The target is a bacterial DUF4926 domain-containing protein, possibly a single domain of it.

Target sequence: MSYPKVYADFHNADLKGRLRLNCVGTMEDLSRLHIKLSDGQPLTLYSEELEVDGVVQYSDEESLWVALIDWDAIREVEEAVTYLHA

Starting nanobody, numbered sequentially along the chain: QVQLVESGGGSVQAGGSLRLSCAASGSISDFLAMAWFRQAPGKGREGVAVIGWTTRYADAVKGRFTISQDNAKNTLYLQMNSLKPEDTAMYYCAASKTPLGSNLKILYLLIDYWGQGTQVTVSS

Folding the sequences together gives this model.
Amino acid sequence: MSYPKVYADFHNADLKGRLRLNCVGTMEDLSRLHIKLSDGQPLTLYSEELEVDGVVQYSDEESLWVALIDWDAIREVEEAVTYLHA
Amino acid sequence: QVQLVESGGGSVQAGGSLRLSCAASGSISDFLAMAWFRQAPGKGREGVAVIGWTTRYADAVKGRFTISQDNAKNTLYLQMNSLKPEDTAMYYCAASKTPLGSNLKILYLLIDYWGQGTQVTVSS
């Protein structure tokens, strides 16, 4: 099953290890894909060479959306040569 | 602003022991994990040991190396026993705002701060 791919900065995690979905690249992807975040929504989170599936949650502590991920499930995506044609 | 400073490296004969230390300064409360990496000449930087939500070791060092942390001193340690010539490398302290998972091959991409390194040389 293929989830929508949305950028997330994997260094931008809260103290529970959830990725904050507040980066500019994240907002651009959500807008382009016409996604409105909601609790329990599955997404594929990506950053450069890394991907992981996650589940959207609202963080009451920080009043922002986050994605719960399994840090052991992060996969390295070999950048396809077609993306690096320059 | 965070700085990591390693010490305790040196030369030792095979079978010997060394203890590396890493002093962390600055605001370290955001870190969820710390780690030791090493880089031999001509090779990539590889993960050696991680401490955070869980403790993990590279297969090559299991049973010989022990990672530990002293929160009162903001200090990370690596006890290295039964050293082998193939352990010769520059050893780096690392810290991350992430928990760092079990796939040591990709963890270098998740490190926020690196130390300058301390050399360990193991002669046969």
């Amino acid at each position: 099953m293929s989830y929508p791919k949305v950028y997330a900065d994997f260094h931008n995690a809260d103290l529970k290890g959830r990725l904050r979905l507040n980066c500019v690249g994240t907002m651009e992807d959500l807008s382009r894909l016409h996604i409105k975040l909601s609790d329990g929504q599955p997404l594929t989170l990506y950053s450069e060479e890394l991907e992981v599936d996650g589940v959207v949650q609202y963080s009451d502590e920080e009043s922002l959306w986050v994605a719960l991920i399994d840090w052991d499930a992060i996969r390295e995506v070999e950048e396809a040569v077609t993306y690096l044609h320059a | 602003q965070v700085q990591l400073v390693e010490s305790g490296g040196g030369s030792v004969q095979a079978g010997g022991s060394l203890r590396l230390s890493c002093a962390a300064s600055g605001s370290i409360s955001d870190f969820l994990a710390m780690a030791w990496f090493r880089q031999a000449p001509g090779k990539g930087r590889e993960g050696v040991a991680v401490i955070g939500w869980t403790t993990r070791y590279a297969d090559a060092v299991k049973g010989r190396f022990t990672i530990s942390q002293d929160n009162a001193k903001n200090t990370l340690y690596l006890q290295m026993n039964s050293l082998k010539p193939e352990d010769t490398a520059m050893y780096y302290c690392a810290a991350s705002k992430t928990p760092l998972g079990s796939n040591l091959k990709i963890l270098y991409l998740l490190i926020d701060y690196w130390g300058q390194g301390t050399q360990v040389t193991v002669s046969s």

All structures and binding outcomes here are computed predictions rather than measurements.

The first variant makes the edit I111F in CDR3 of the starting design, which serves as the reference. I111 only grazes target H11. The model predicts greatly impaired binding and finds no reliable pose. So faint a contact does not explain the loss, though the larger ring may disturb the loop's shape.

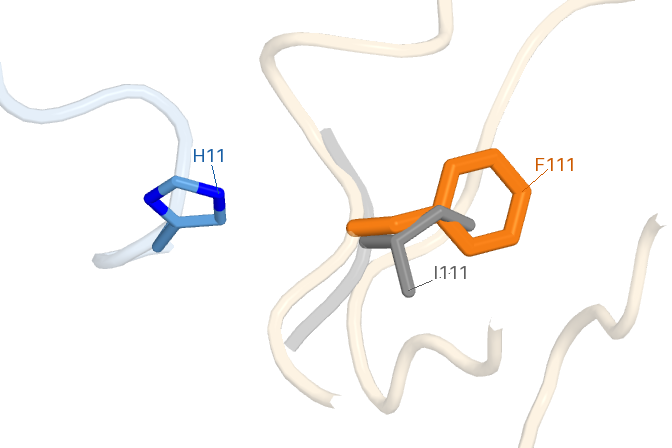
I111F beside target H11, with the old side chain in gray, the new one in orange and target residues in blue. Here and below, any dashes link polar atoms that lie close in one sampled model; the discussion ignores those that don't recur across predictions.

L32A shortens a CDR1 leucine that rests against target L15. The edit is expected to make the binder far less sticky, and the complex cannot be placed with confidence. Alanine probably lacks the reach to maintain this hydrophobic contact.

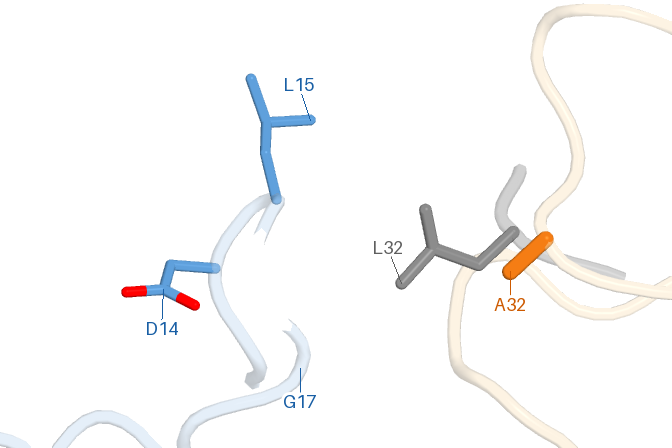
L32A with target D14, L15 and G17.

P99I/I106L changes two CDR3 residues: P99 lies against target G17 and W71, and I106 against L50, I74 and E76. Versus the reference, this variant is predicted to bind much worse. No dependable structure emerges. Losing proline's backbone constraint could matter, as could the altered branching at 106, but the two effects cannot be separated.

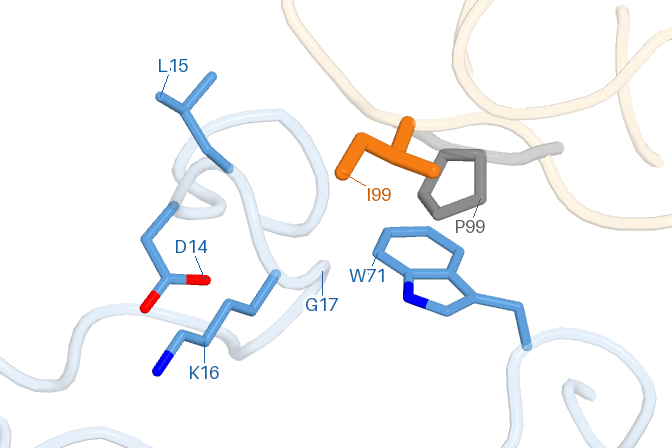
P99I with target D14, L15, K16, G17 and W71.

W53N replaces the CDR2 tryptophan that covers target K16 and G17. The modelled result is impaired binding. N53 makes no lasting contact, and binder L32 loses target L15, although binder T98 picks up H11. A small amide apparently cannot replace the broad ring, which may also help seat the neighbouring CDR1.

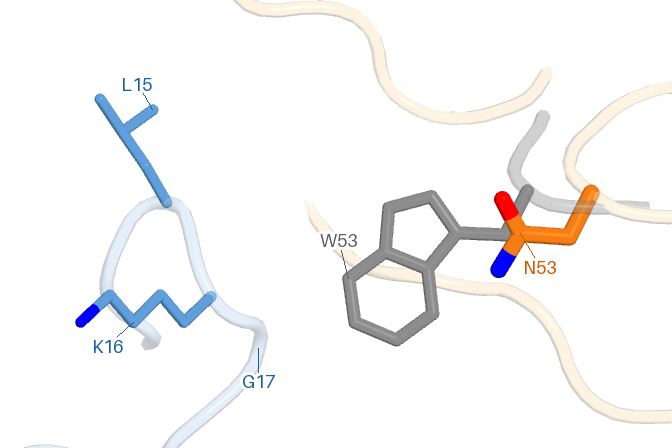
W53N with target L15, K16 and G17.

R56K/L110R pairs an edit in CDR2, where R56 has no steady hold on the target, with one in CDR3, where L110 nestles against target F10, L50 and W71. Together they leave the binder far less sticky in the prediction, without a credible pose. Putting a charge into that hydrophobic patch is the likelier cause, though neither edit is tested alone.

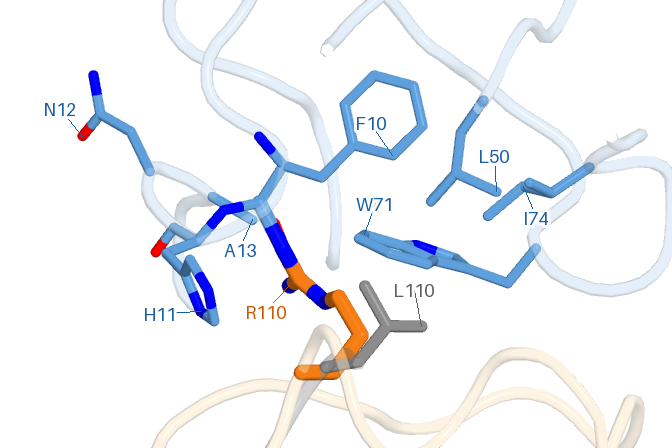
L110R with target F10, H11, N12, A13, L50, W71 and I74.

G101P edits a CDR3 glycine that just brushes target W71 and D72. Compared with the reference, it is predicted to bind better. P101 packs against W71, and its ring may also stiffen the loop in a shape suited to the target. This variant becomes the reference.

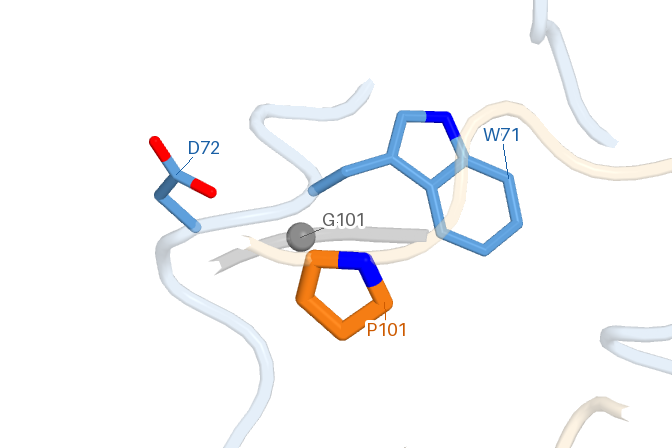
G101P with target W71 and D72.

P99F puts an aromatic side chain in place of the binder proline that touches target G17 and W71. The model returns sharply impaired binding and no trustworthy arrangement of the two chains. This time the edit stands alone, suggesting that the site needs proline's compactness, its rigidity or both.

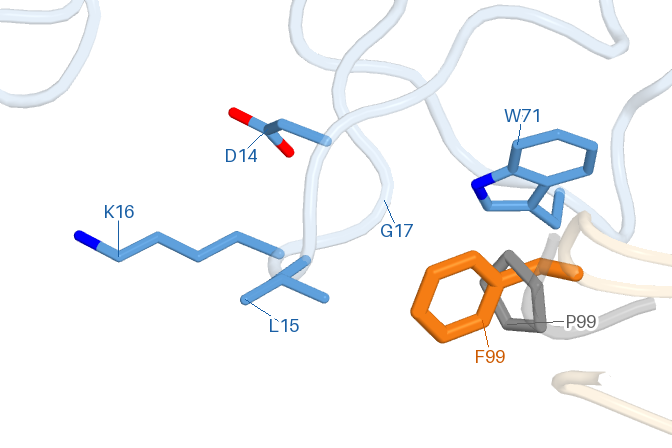
P99F with target D14, L15, K16, G17 and W71.

L110I swaps in an isomer for the CDR3 leucine, which in this reference contacts target L50 and W71. Predicted stickiness falls steeply, and the pose becomes uncertain. Hydrophobicity alone is evidently not enough: branching closer to the backbone may spoil the fit or strain the loop.

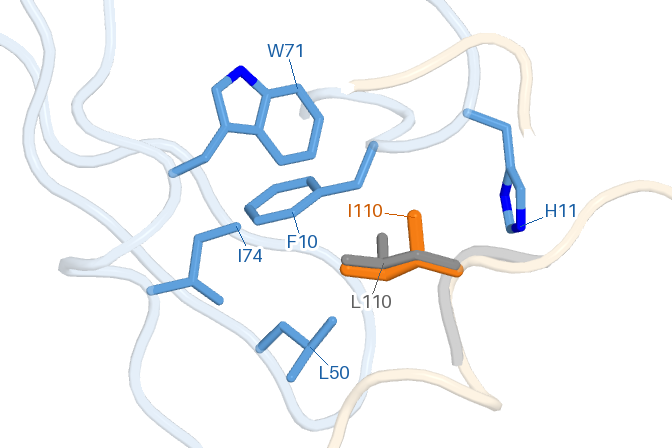
L110I with target F10, H11, L50, W71 and I74.

T98L/P101S alters two CDR3 residues that both lean on target W71. Against the reference, the pair is expected to bind much worse, and the model settles on no clear complex. Leucine may be too long for position 98, while serine gives up the proline ring. Either could be responsible.

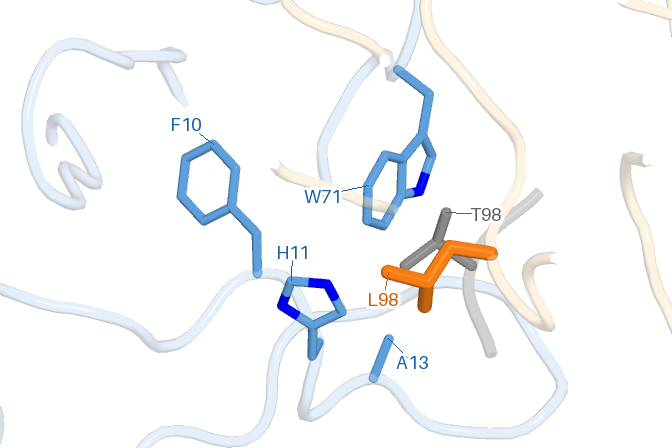
T98L with target F10, H11, A13 and W71.

D30G removes an acidic CDR1 side chain that has no regular contact with the target. Modelled binding is essentially unaltered. G30 only skims target L15, so the aspartate seems to contribute little. The reference keeps D30.

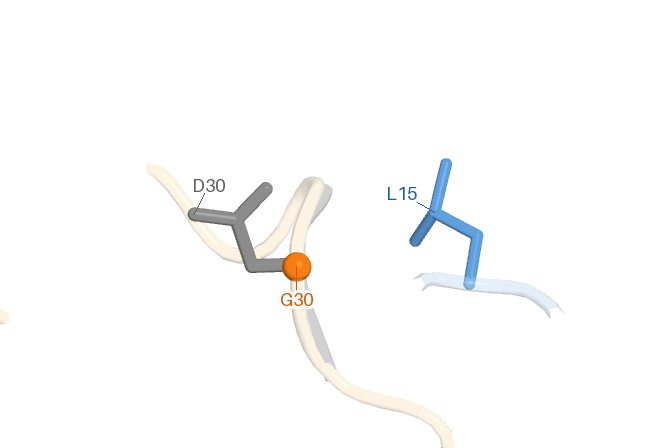
D30G with target L15.

L110Y places a tyrosine where the binder's leucine meets target L50 and W71. In the prediction it renders the binder far less sticky, with no convincing pose. The ring and its hydroxyl may not fit the available space. With arginine and isoleucine also faring badly, the patch appears to select for leucine's particular shape.

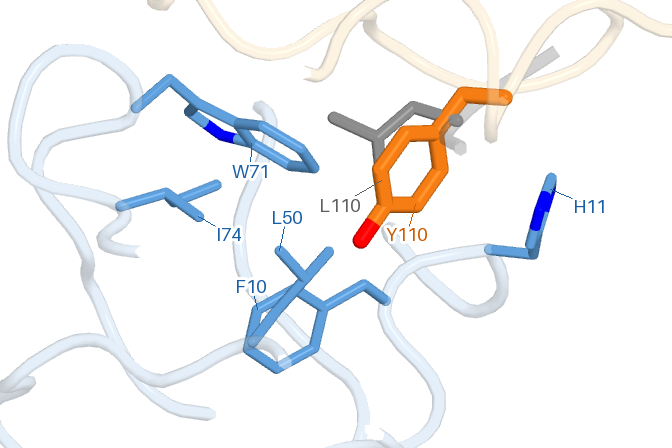
L110Y with target F10, H11, L50, W71 and I74.

D30G/T98V combines removal of the non-contacting CDR1 aspartate with an edit to the CDR3 threonine beside target W71. Versus the reference, this variant is predicted to bind better. V98 touches H11 as well as W71, while G30 stays clear of the target and binder P101 loses its packing on W71. Since D30G alone is neutral, valine probably supplies the gain. It keeps threonine's shape but trades the hydroxyl for a methyl, which should suit the neighbouring rings. Both edits enter the reference.

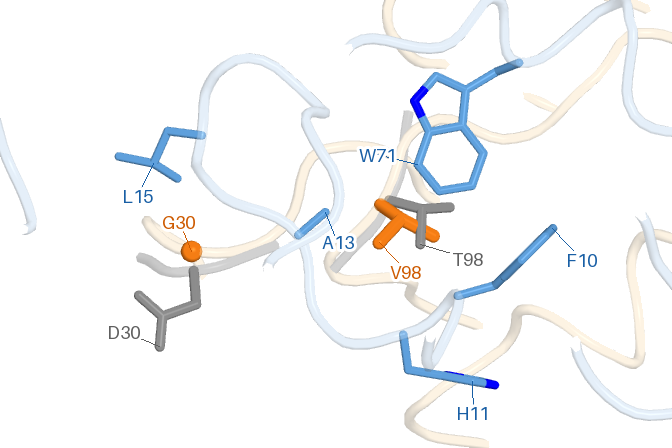
T98V and D30G with target F10, H11, A13, L15 and W71.

G30E/P101N changes the CDR1 glycine, which sits off the interface, and the CDR3 proline, now only lightly touching target W71 and D72. The model gives greatly impaired binding. E30 finds no partner, whereas N101 packs against W71 and D72 and hydrogen-bonds to the W71 backbone. These added contacts do not explain the decline. Proline's value may lie mainly in shaping the loop, although a cost from E30 cannot be excluded.

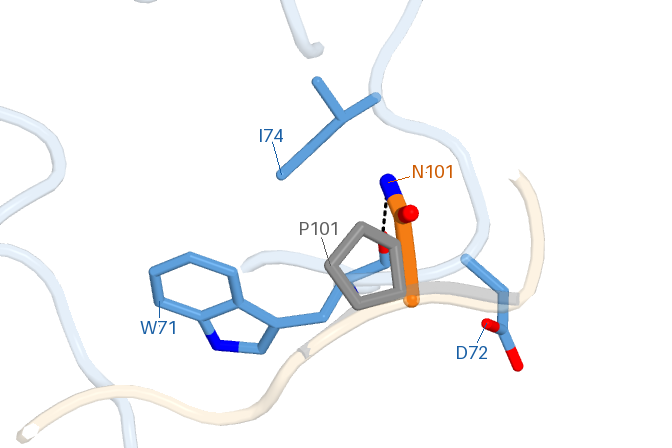
P101N with target W71, D72 and I74.

I106R brings a positive charge to the CDR3 position where isoleucine contacts target L50, I74 and E76. The edit is expected to make the binder stickier. R106 lies along E49 and E76, forming a salt bridge and a backbone hydrogen bond with E76. Meanwhile, binder L104 takes over the packing against L50, I74 and E76. The likely advantage is that the loop engages the acidic residues while still covering the hydrophobic surface beside them. I106R is carried into the reference.

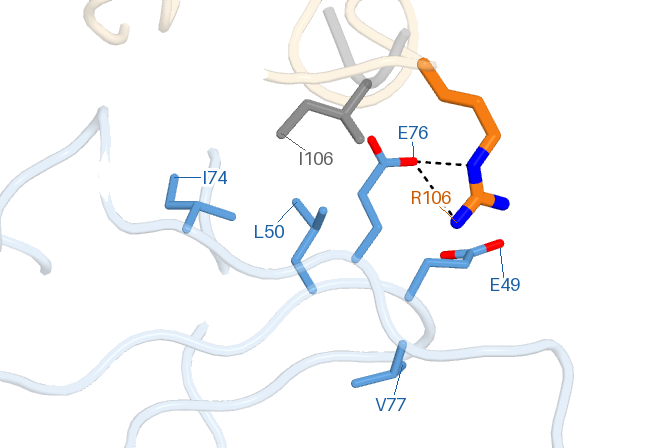
I106R with target E49, L50, I74, E76 and V77.

N103D/D112E edits two hydrogen-bonding residues in CDR3: N103 bonds to the backbone of target D72, and D112 to H11. Relative to the reference, the variant is predicted to bind much worse. D103 puts a negative charge near D72, and the longer E112 touches H11 without the hydrogen bond. Binder L110 gains F10, while W53 loses K16. Charge repulsion and the lost bonds are plausible causes, but neither edit is isolated.

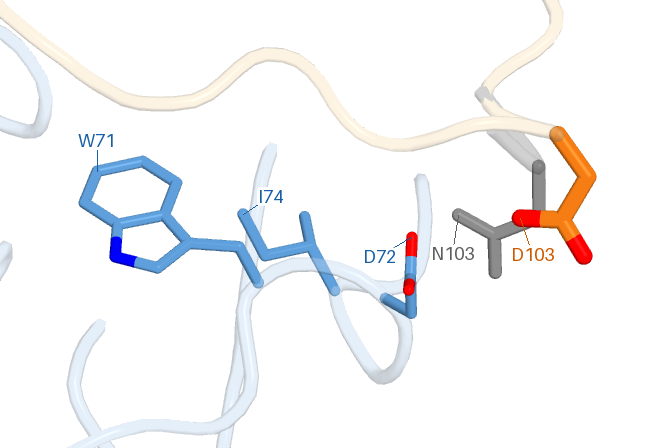
N103D with target W71, D72 and I74.

V98K replaces the CDR3 valine that sits against target H11 and W71. The computed outcome is severely impaired binding. K98 reaches F10 and A13 as well as H11 and W71, and again binder L110 gains F10 while W53 loses K16. The wider contact probably comes at the price of burying a charge in a largely nonpolar site and shifting the binder.

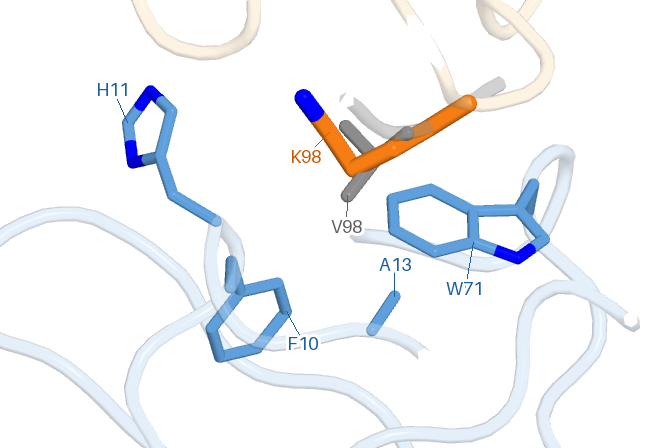
V98K with target F10, H11, A13 and W71.

The best design overall carries D30G/T98V/G101P/I106R. It is predicted to bind far better than the starting nanobody, and its interface is modelled with confidence.

Final sequence: QVQLVESGGGSVQAGGSLRLSCAASGSISGFLAMAWFRQAPGKGREGVAVIGWTTRYADAVKGRFTISQDNAKNTLYLQMNSLKPEDTAMYYCAASKVPLPSNLKRLYLLIDYWGQGTQVTVSS

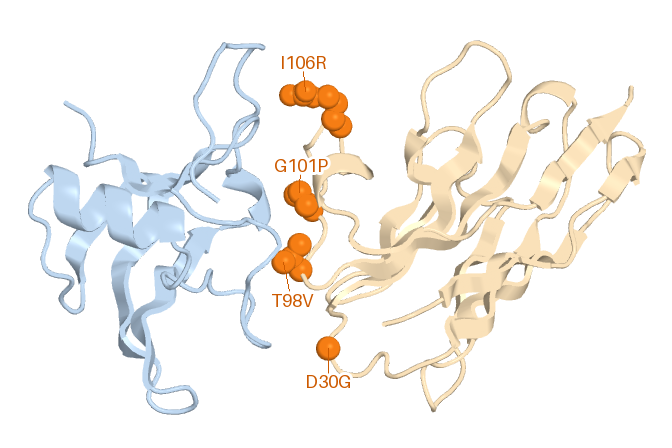
The whole final complex, with the target in pale blue, the binder in pale orange and side chains that differ from the start as orange spheres.

The predictions favor a binder whose CDR3 fits closely around target H11, L50 and W71. That means a small nonpolar valine at 98, proline at 99 and leucine at 110, with proline at 101 probably supporting the loop's shape. Outside CDR3, binder L32 and W53 supply the bulk that covers target L15, K16 and G17, while position 30 accepts either aspartate or glycine.

At the target's acidic E49 and E76, the models prefer arginine at binder position 106, with L104 and L109 covering the adjacent hydrophobic surface. Hydrogen bonds complete the predicted interface: binder S102 and N103 to target D72, K105 and R106 to E76, and L109 and D112 to H11. Of these residues, S102, K105 and L109 are never varied, nor is L104, so their side-chain preferences remain open.

The predictions argue against small replacements at 32 or 53, a long charged side chain at 98, an aromatic ring at 99 or 111, and even a conservative swap at 110. Less certainly, because the evidence comes from paired edits, they also discourage leucine at 98, polar residues at 101, an acid at 103 and a longer side chain at 112. Added contacts alone do not ensure better predicted binding; the favored edits appear to preserve the loop's fit while matching the local chemistry.